A tryptophan stands out as the bulkiest residue in this site on rubrerythrin, a protein from candidate division MSBL1. The site joins a helical surface to neighbouring loops, and the binder offered to it is a 68-residue minibinder.

The target sequence, which may be one domain of the protein: MNKEESESVDELVRAAFEDEALAYMRYMGFSKQAEDDGYPGIAKVFRTAAKAEKVHALNQLAALGWVPPTEDNLEEAVKGETDECTAFYPKFIETAREEKRTEVVQSCKWVKEVEETHKKMFEDSLEKIRSEEDVEEKEYYVCMNCGYPEPGAPPKSCPVCNAPKSVFEKVE

The starting binder: QILDEDELRAEALRIFAAGGDPSAVPRLFRQGQRSFIALNPELDDEEVPKSGALKRISEIINEAAAAQ

In silico complex, binder last:
Amino acid sequence: MNKEESESVDELVRAAFEDEALAYMRYMGFSKQAEDDGYPGIAKVFRTAAKAEKVHALNQLAALGWVPPTEDNLEEAVKGETDECTAFYPKFIETAREEKRTEVVQSCKWVKEVEETHKKMFEDSLEKIRSEEDVEEKEYYVCMNCGYPEPGAPPKSCPVCNAPKSVFEKVE
Amino acid sequence: QILDEDELRAEALRIFAAGGDPSAVPRLFRQGQRSFIALNPELDDEEVPKSGALKRISEIINEAAAAQ
Repeated sequence: MNKEESESVDELVRAAFEDEALAYMRYMGFSKQAEDDGYPGIAKVFRTAAKAEKVHALNQLAALGWVPPTEDNLEEAVKGETDECTAFYPKFIETAREEKRTEVVQSCKWVKEVEETHKKMFEDSLEKIRSEEDVEEKEYYVCMNCGYPEPGAPPKSCPVCNAPKSVFEKVE
Repeated sequence: QILDEDELRAEALRIFAAGGDPSAVPRLFRQGQRSFIALNPELDDEEVPKSGALKRISEIINEAAAAQ
């Protein structure tokens, strides 16, 4: 076993993780386009490749040691959502307004509201796990236009973007 | 942009003719909102109604029905 592996291998695993994770999302998008174009067989090929990329990315994530115990992951998730809600998206919105990019501003406002919801969900979960409890297992539905998650049943319309009830998908 | 409008119109009418609801397709809903914003450039982000996508899609359908 040669010693050069510890730093250069870790850098390669990180690069591979990032590439595989990006490819996963790209292939899911390509699959959706193929469905829209009338090629369900090709769409399935893309989903099949995407599933393989997901397996690779998850194995690389584990190999990097980036999946600690659940409480640590919840702390990281709260921090990440907080940074996005309080720093990244407000600055993005401000810049988009200055450039009069109204569609971008609206899209960013949707994402920011959804991230605030994520933050709340993770904070509640963090409080529970610190008391050595789990959260109640609920059904969740996600708005496929903006990402808003609704516990229980889909609402008549999305409170964030106003998309109709039928745009919601159940989280399995 | 012009291609997005043609696609939105064609797909919305196809789904409607098949008895479906075009606003229930997330891509079309988002395209409808973009179309509404583009057609109302004087509105800033706080003035754009949440119902903009639904209004635009309904308008497309109603225009096609009136042309029958």

Every structure and outcome here is computed by a model, and none has been tested in the laboratory. Each trial makes one change to the binder and is compared with the running best. At first that is the starting design, which the model cannot place on the target with confidence.

What does Q33M do in the binder's second helix? Predicted affinity increases greatly, and the change is kept. The design with Gln33 has no reliable pose, whereas Met33 lies against the target's Glu103, Gln106 and Trp110. A flexible, nonpolar side chain probably suits the tryptophan ring and the carbon portions of its neighbours better than an amide does.

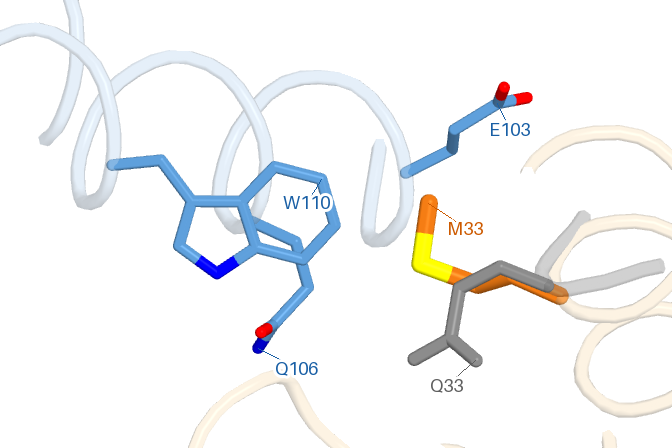
Q33M beside target Glu103, Gln106 and Trp110, with the old side chain gray, the new one orange and target residues blue. Throughout, dashed lines are the polar contacts of just the one model drawn; the text counts only contacts that most of the models share.

How does L43Y fare in a binder loop? Predicted binding is weaker, so leucine stays. Both Leu43 and Tyr43 only graze the target's Thr102, and the contacts do not explain the decline.

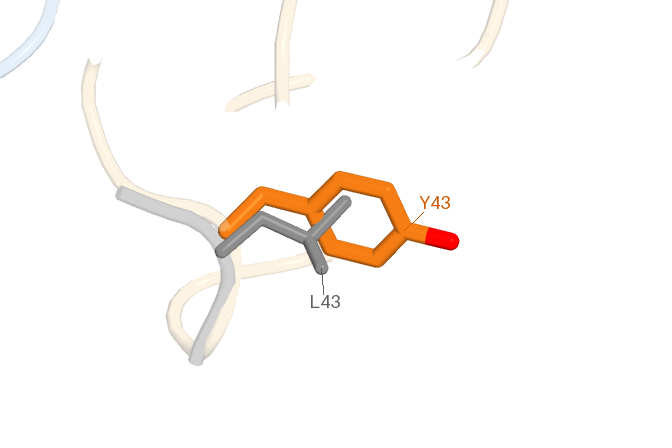
L43Y, with no target residue near enough to be drawn.

What follows from F29H in the second helix? The variant scores far below the running best and is dropped. Phe29 rests on the target's Asn145, Asn162, Ala163 and Pro164, but with His29 the binder has no dependable placement. This loop surface may need a larger, less polar ring than histidine offers.

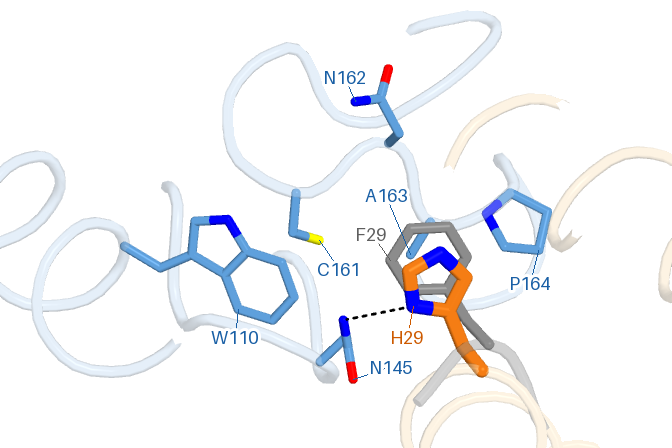
F29H near target Trp110, Asn145 and Cys161 through Pro164.

Does I37L, further along that helix, make a difference? Predicted affinity is about the same, and isoleucine is retained. Both isomers touch the target's Thr102 and Glu103, so either branching pattern seems to fit. Elsewhere, binder Asp21 loses a salt bridge to target Lys32 and binder Met33 leaves target Gln106, at no evident net cost.

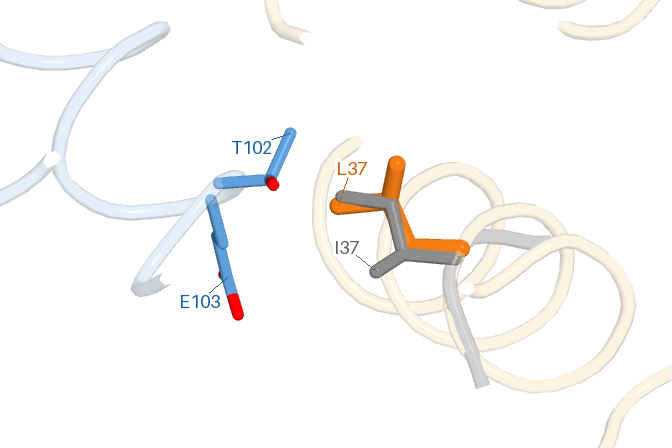
I37L next to target Thr102 and Glu103.

What happens with V25S, early in the second helix? Predicted binding is much weaker, and valine stays. Val25 sits against the target's Val167, while Ser25 finds no lasting contact. The binder also loses Phe16's contact with target Ser166 and the links from its Asp21 and Ser23 to target Lys32. Serine is probably too small to cover this nonpolar spot.

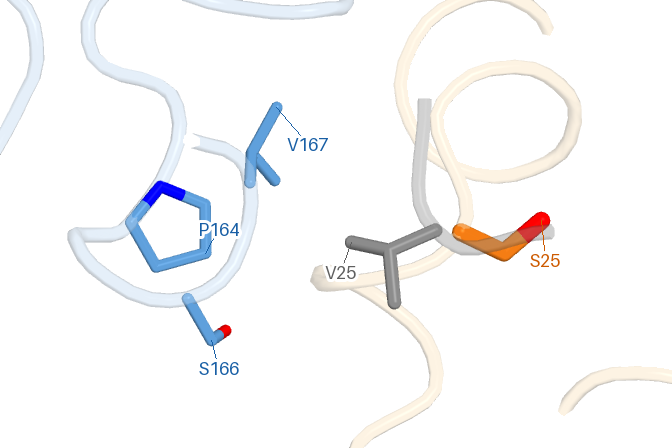
V25S with target Pro164, Ser166 and Val167.

And P26A, one position along? This design is superior by the score and becomes the running best, carrying Met33 and Ala26. Alanine touches the same target residues as proline: Met144, Asn145 and Val167.

Around it, binder Pro22 gains contact with target Val167 and Phe168, and binder Asp21 approaches the like-charged target Glu169. Binder Ser23, Arg30 and Asn62 give up, respectively, a hydrogen bond to target Lys32 and packing against target Asn145 and Pro164. Removing proline's rigid ring may let the helix settle more comfortably while keeping the side chain small.

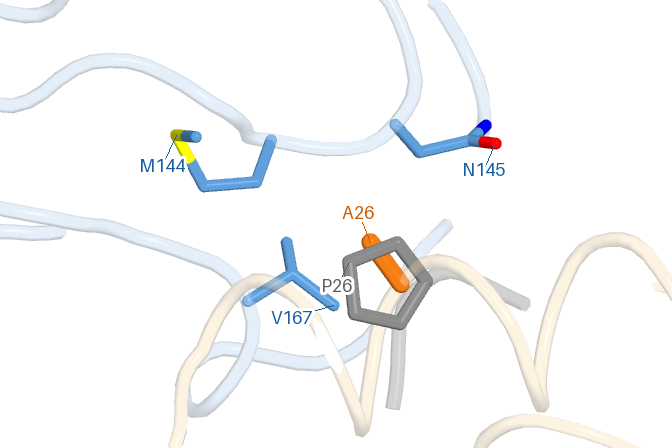
P26A facing target Met144, Asn145 and Val167.

What does S58Q bring to the binder's fourth helix? Predicted affinity holds roughly steady, so serine remains. Either residue hydrogen-bonds to the backbone of target Asn162 and touches target Pro164, suggesting that polar side chains of different lengths can serve. Binder Phe29 loses contact with target Cys161, with little apparent effect.

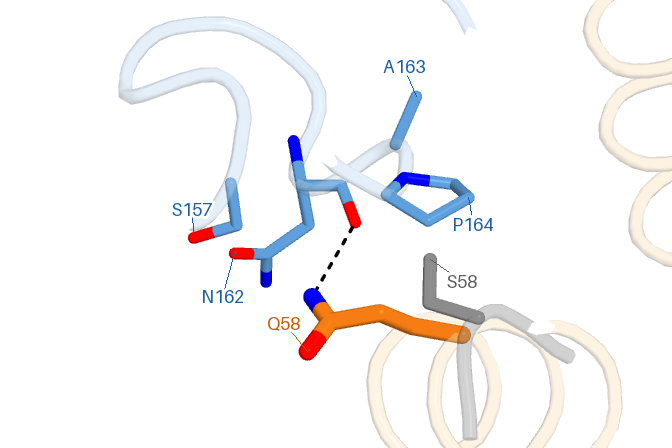
S58Q near target Ser157, Asn162, Ala163 and Pro164.

How does the design respond to I37Y? Predicted affinity decreases, and the change is discarded. Tyr37 still meets the target's Thr102 and Glu103, and binder Leu54 newly reaches target Trp110. However, binder Phe29, Arg30 and Met33 lose their respective contacts with target Cys161, Trp110 and Gln106. Since leucine is tolerated here, the bulkier ring may be nudging the helix out of place.

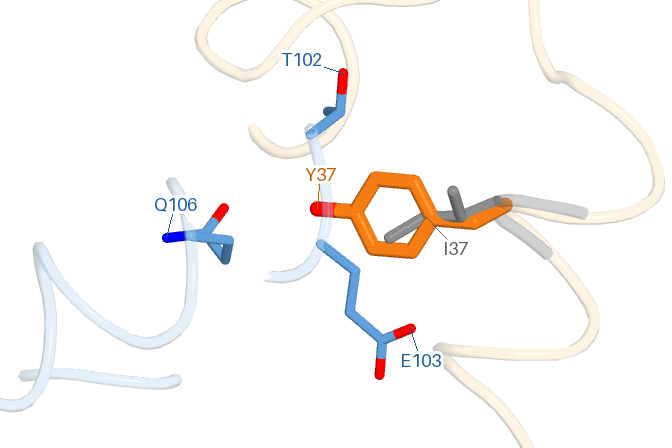
I37Y alongside target Thr102, Glu103 and Gln106.

What comes of E46L in the binder's third helix? The variant is inferior by the score and is set aside. Glu46 only brushes the target's Arg97 and Lys109, while Leu46 packs against Arg97, Lys100, Thr102 and Val105.

The neighbours rearrange too. Binder Asp45 loses target Val105, its backbone hydrogen bond to Gln106 and its salt bridge to Lys109, gaining a backbone hydrogen bond to Arg97. Binder Glu47 takes over the bridge to Lys109, and binder Val48 the bond to Gln106. The extra packing apparently fails to repay this reshuffle and the loss of an acid beside a basic patch.

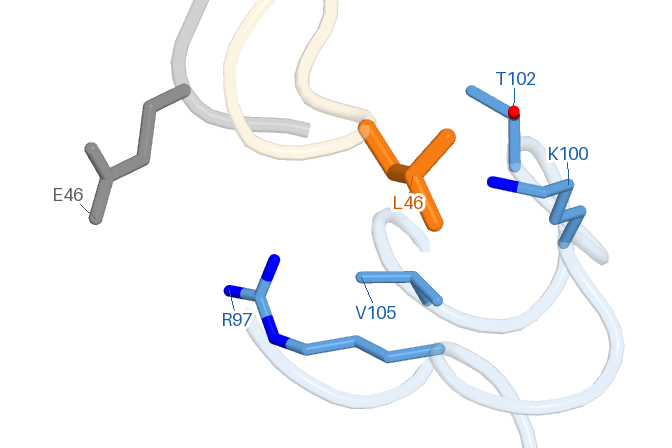
E46L with target Arg97, Lys100, Thr102 and Val105, the old binder laid onto the new pose.

Where does V25T leave the design? It scores about level with the running best, which keeps valine. Thr25, like Val25, contacts the target's Ser166 and Val167. Threonine shares serine's hydroxyl but has valine's branched shape, so shape and a methyl group seem to matter more here than being wholly nonpolar.

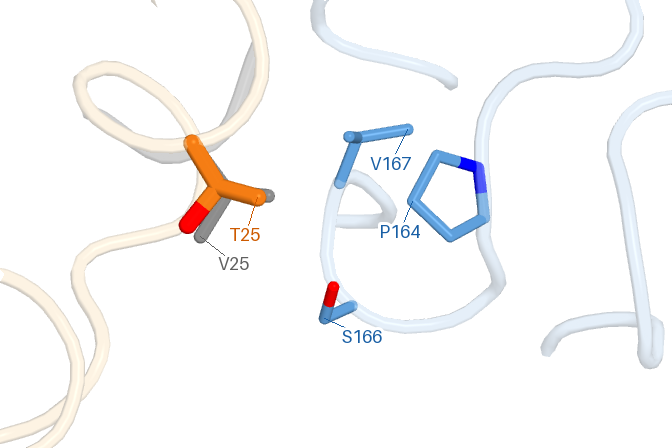
V25T beside target Pro164, Ser166 and Val167.

What is the effect of F29L? Predicted affinity falls sharply, and phenylalanine stays. In the running best, Phe29 spans target Asn145 and Cys161 through Pro164, whereas Leu29 reaches only Asn145 and Ala163. Binder Leu54 picks up target Asn162, but binder Arg30 and Met33 both stop packing on target Trp110, and Met33 also leaves Gln106. Hydrophobicity alone appears insufficient without a broad, flat ring.

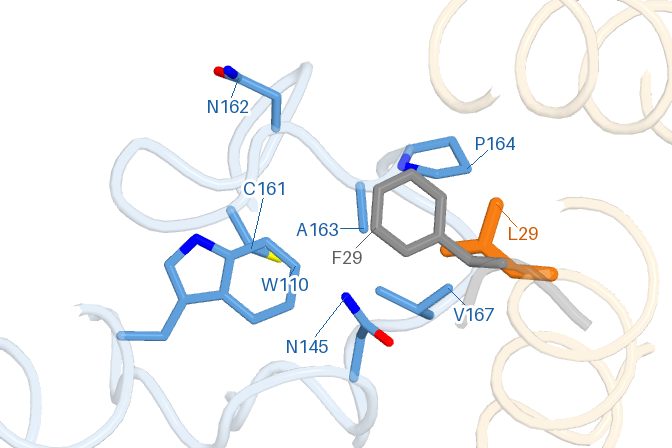
F29L among target Trp110, Asn145, Cys161 through Pro164, and Val167.

How does I61P play out in the fourth helix? Predicted binding is far weaker, so the change is rejected. Ile61 leans on the target's Pro164, and with Pro61 the model no longer settles on a pose. Proline lacks the backbone hydrogen that a helix uses for bonding, so it may distort the binder as well as remove a contact.

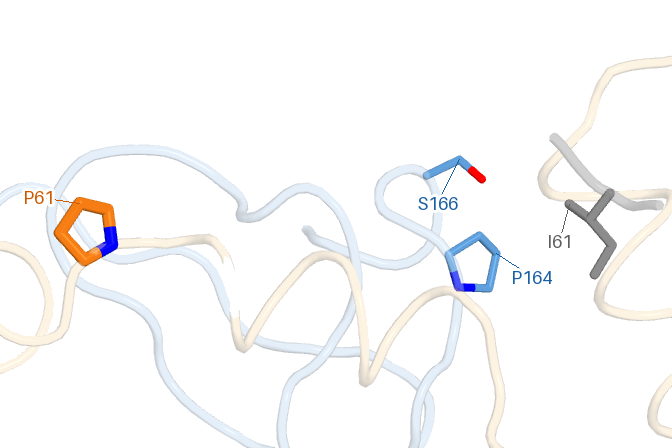
I61P near target Pro164 and Ser166, the variant laid onto the earlier design's pose.

What about D45I, in the loop before the third helix? The design scores below the running best, and aspartate is retained. Asp45 forms salt bridges with the target's Arg97 and Lys109, packs against Arg97 and Val105, and makes a backbone hydrogen bond to Gln106. Ile45 touches only target Thr102. Binder Glu46 inherits both salt bridges, but seemingly cannot replace everything a well-placed aspartate provides.

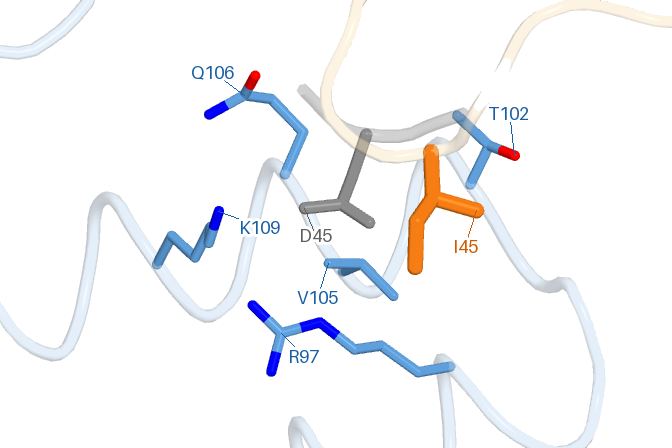
D45I with target Arg97, Thr102, Val105, Gln106 and Lys109.

What does F29A do? Predicted affinity decreases steeply, and the running best stands. Ala29 keeps none of phenylalanine's steady contacts with the target loops. Binder Leu54 gains target Asn162, but binder Met33 loses target Gln106 and Trp110, and binder Asp45 loses its backbone hydrogen bond to Gln106. The ring seems to brace parts of the interface well beyond its own footprint.

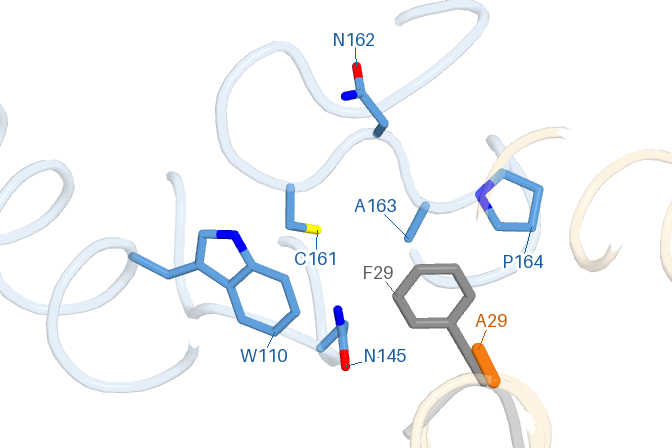
F29A near target Trp110, Asn145 and Cys161 through Pro164.

Does D21Q, in the loop before the second helix, shift the result? Predicted binding is essentially unchanged, and aspartate stays. Asp21 lies near the target's Glu169, another negative charge, while neutral Gln21 has no persistent partner. Any repulsion is probably mild, as is common where water screens the charges.

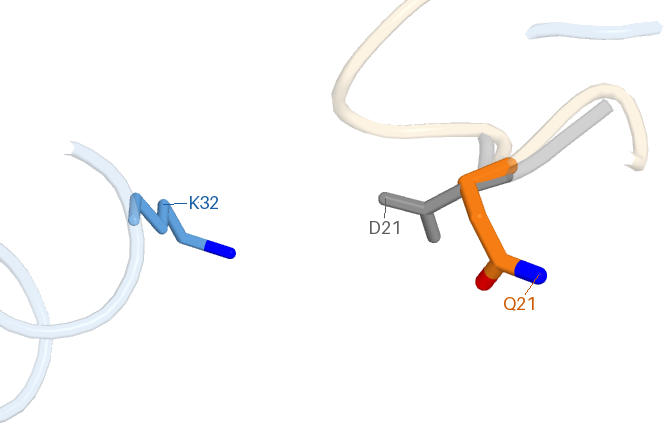
D21Q with target Lys32.

How does F29H fare now that the binder carries Ala26? It is inferior by the score and is not adopted, though the decline is smaller than before. This time the binder holds a pose, with His29 touching target Ala163 and Pro164 but missing phenylalanine's contacts with Asn145, Cys161 and Asn162. Binder Val25 also loses target Ser166, and binder Asp21 moves away from target Glu169. A smaller, polar ring seems to do only part of the job.

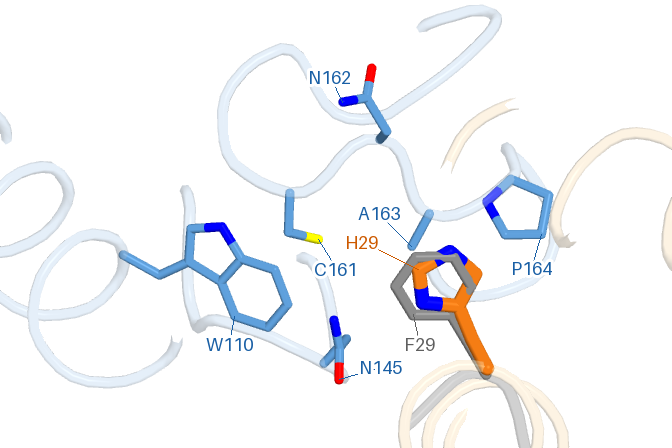
F29H in the Ala26 binder, near target Trp110, Asn145 and Cys161 through Pro164.

What results from R27Y in the second helix? Predicted affinity barely moves, so arginine remains. Arg27 forms a salt bridge with the target's Asp36 but also sits near the positive target Lys32, while Tyr27 makes no stable contact. Losing an attraction and a repulsion together may roughly cancel out.

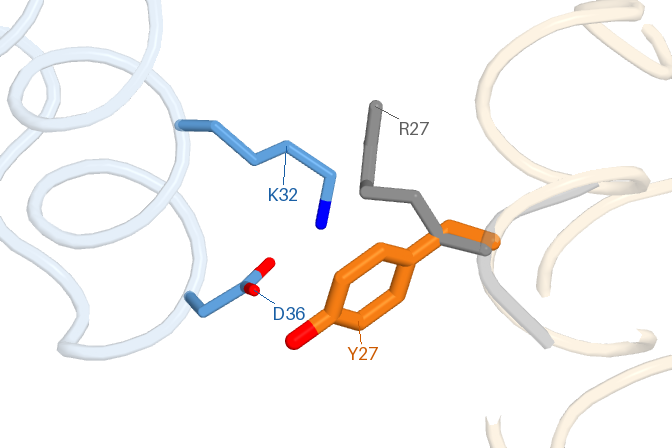
R27Y beside target Lys32 and Asp36.

What is the outcome of A26W? Predicted binding is weaker, and alanine is kept. Trp26 meets the same target residues, Met144, Asn145 and Val167. Binder Asn62 regains target Pro164 and binder Asp21 leaves target Glu169, but binder Pro22 loses target Phe168 and binder Val25 loses target Ser166. The large ring may prop this end of the helix away from the surface.

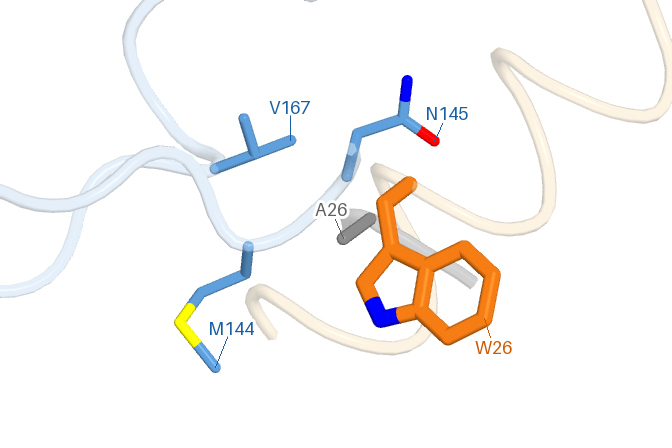
A26W against target Met144, Asn145 and Val167.

The best design overall combines Q33M and P26A. It scores far above the starting binder and has a confidently predicted interface.

Its sequence: QILDEDELRAEALRIFAAGGDPSAVARLFRQGMRSFIALNPELDDEEVPKSGALKRISEIINEAAAAQ

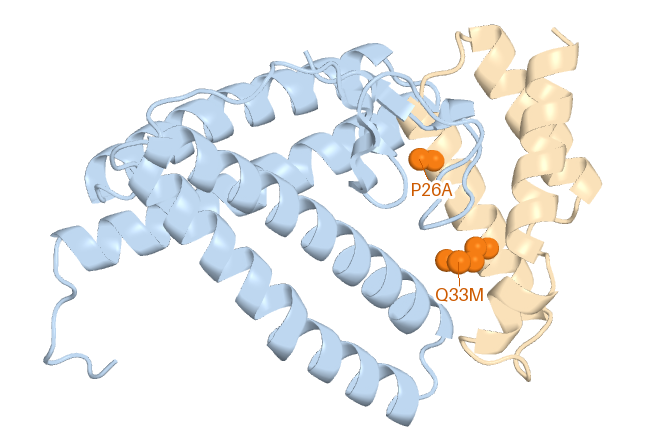
The whole final complex, with the target pale blue, the binder pale orange and the side chains that differ from the start as orange spheres.

For this target, the predictions favor a binder whose second helix carries most of the interface. They call for phenylalanine at position 29, spread over target Asn145 and Cys161 through Pro164, and methionine at 33 against target Gln106 and Trp110. Near target Val167, they favor a branched valine or threonine at 25 and a small alanine at 26. A medium aliphatic side chain suits 37, beside target Thr102 and Glu103.

Outside that helix, they favor aspartate at 45 and glutamate at 46 near target Arg97 and Lys109, and isoleucine at 61 against target Pro164. Binder positions 21, 27 and 58 tolerate the substitutions tried. The predictions argue against smaller or more polar residues at 29, serine at 25, bulky aromatics at 26, 37 or 43, nonpolar replacements for the acids at 45 and 46, and proline at 26 or 61.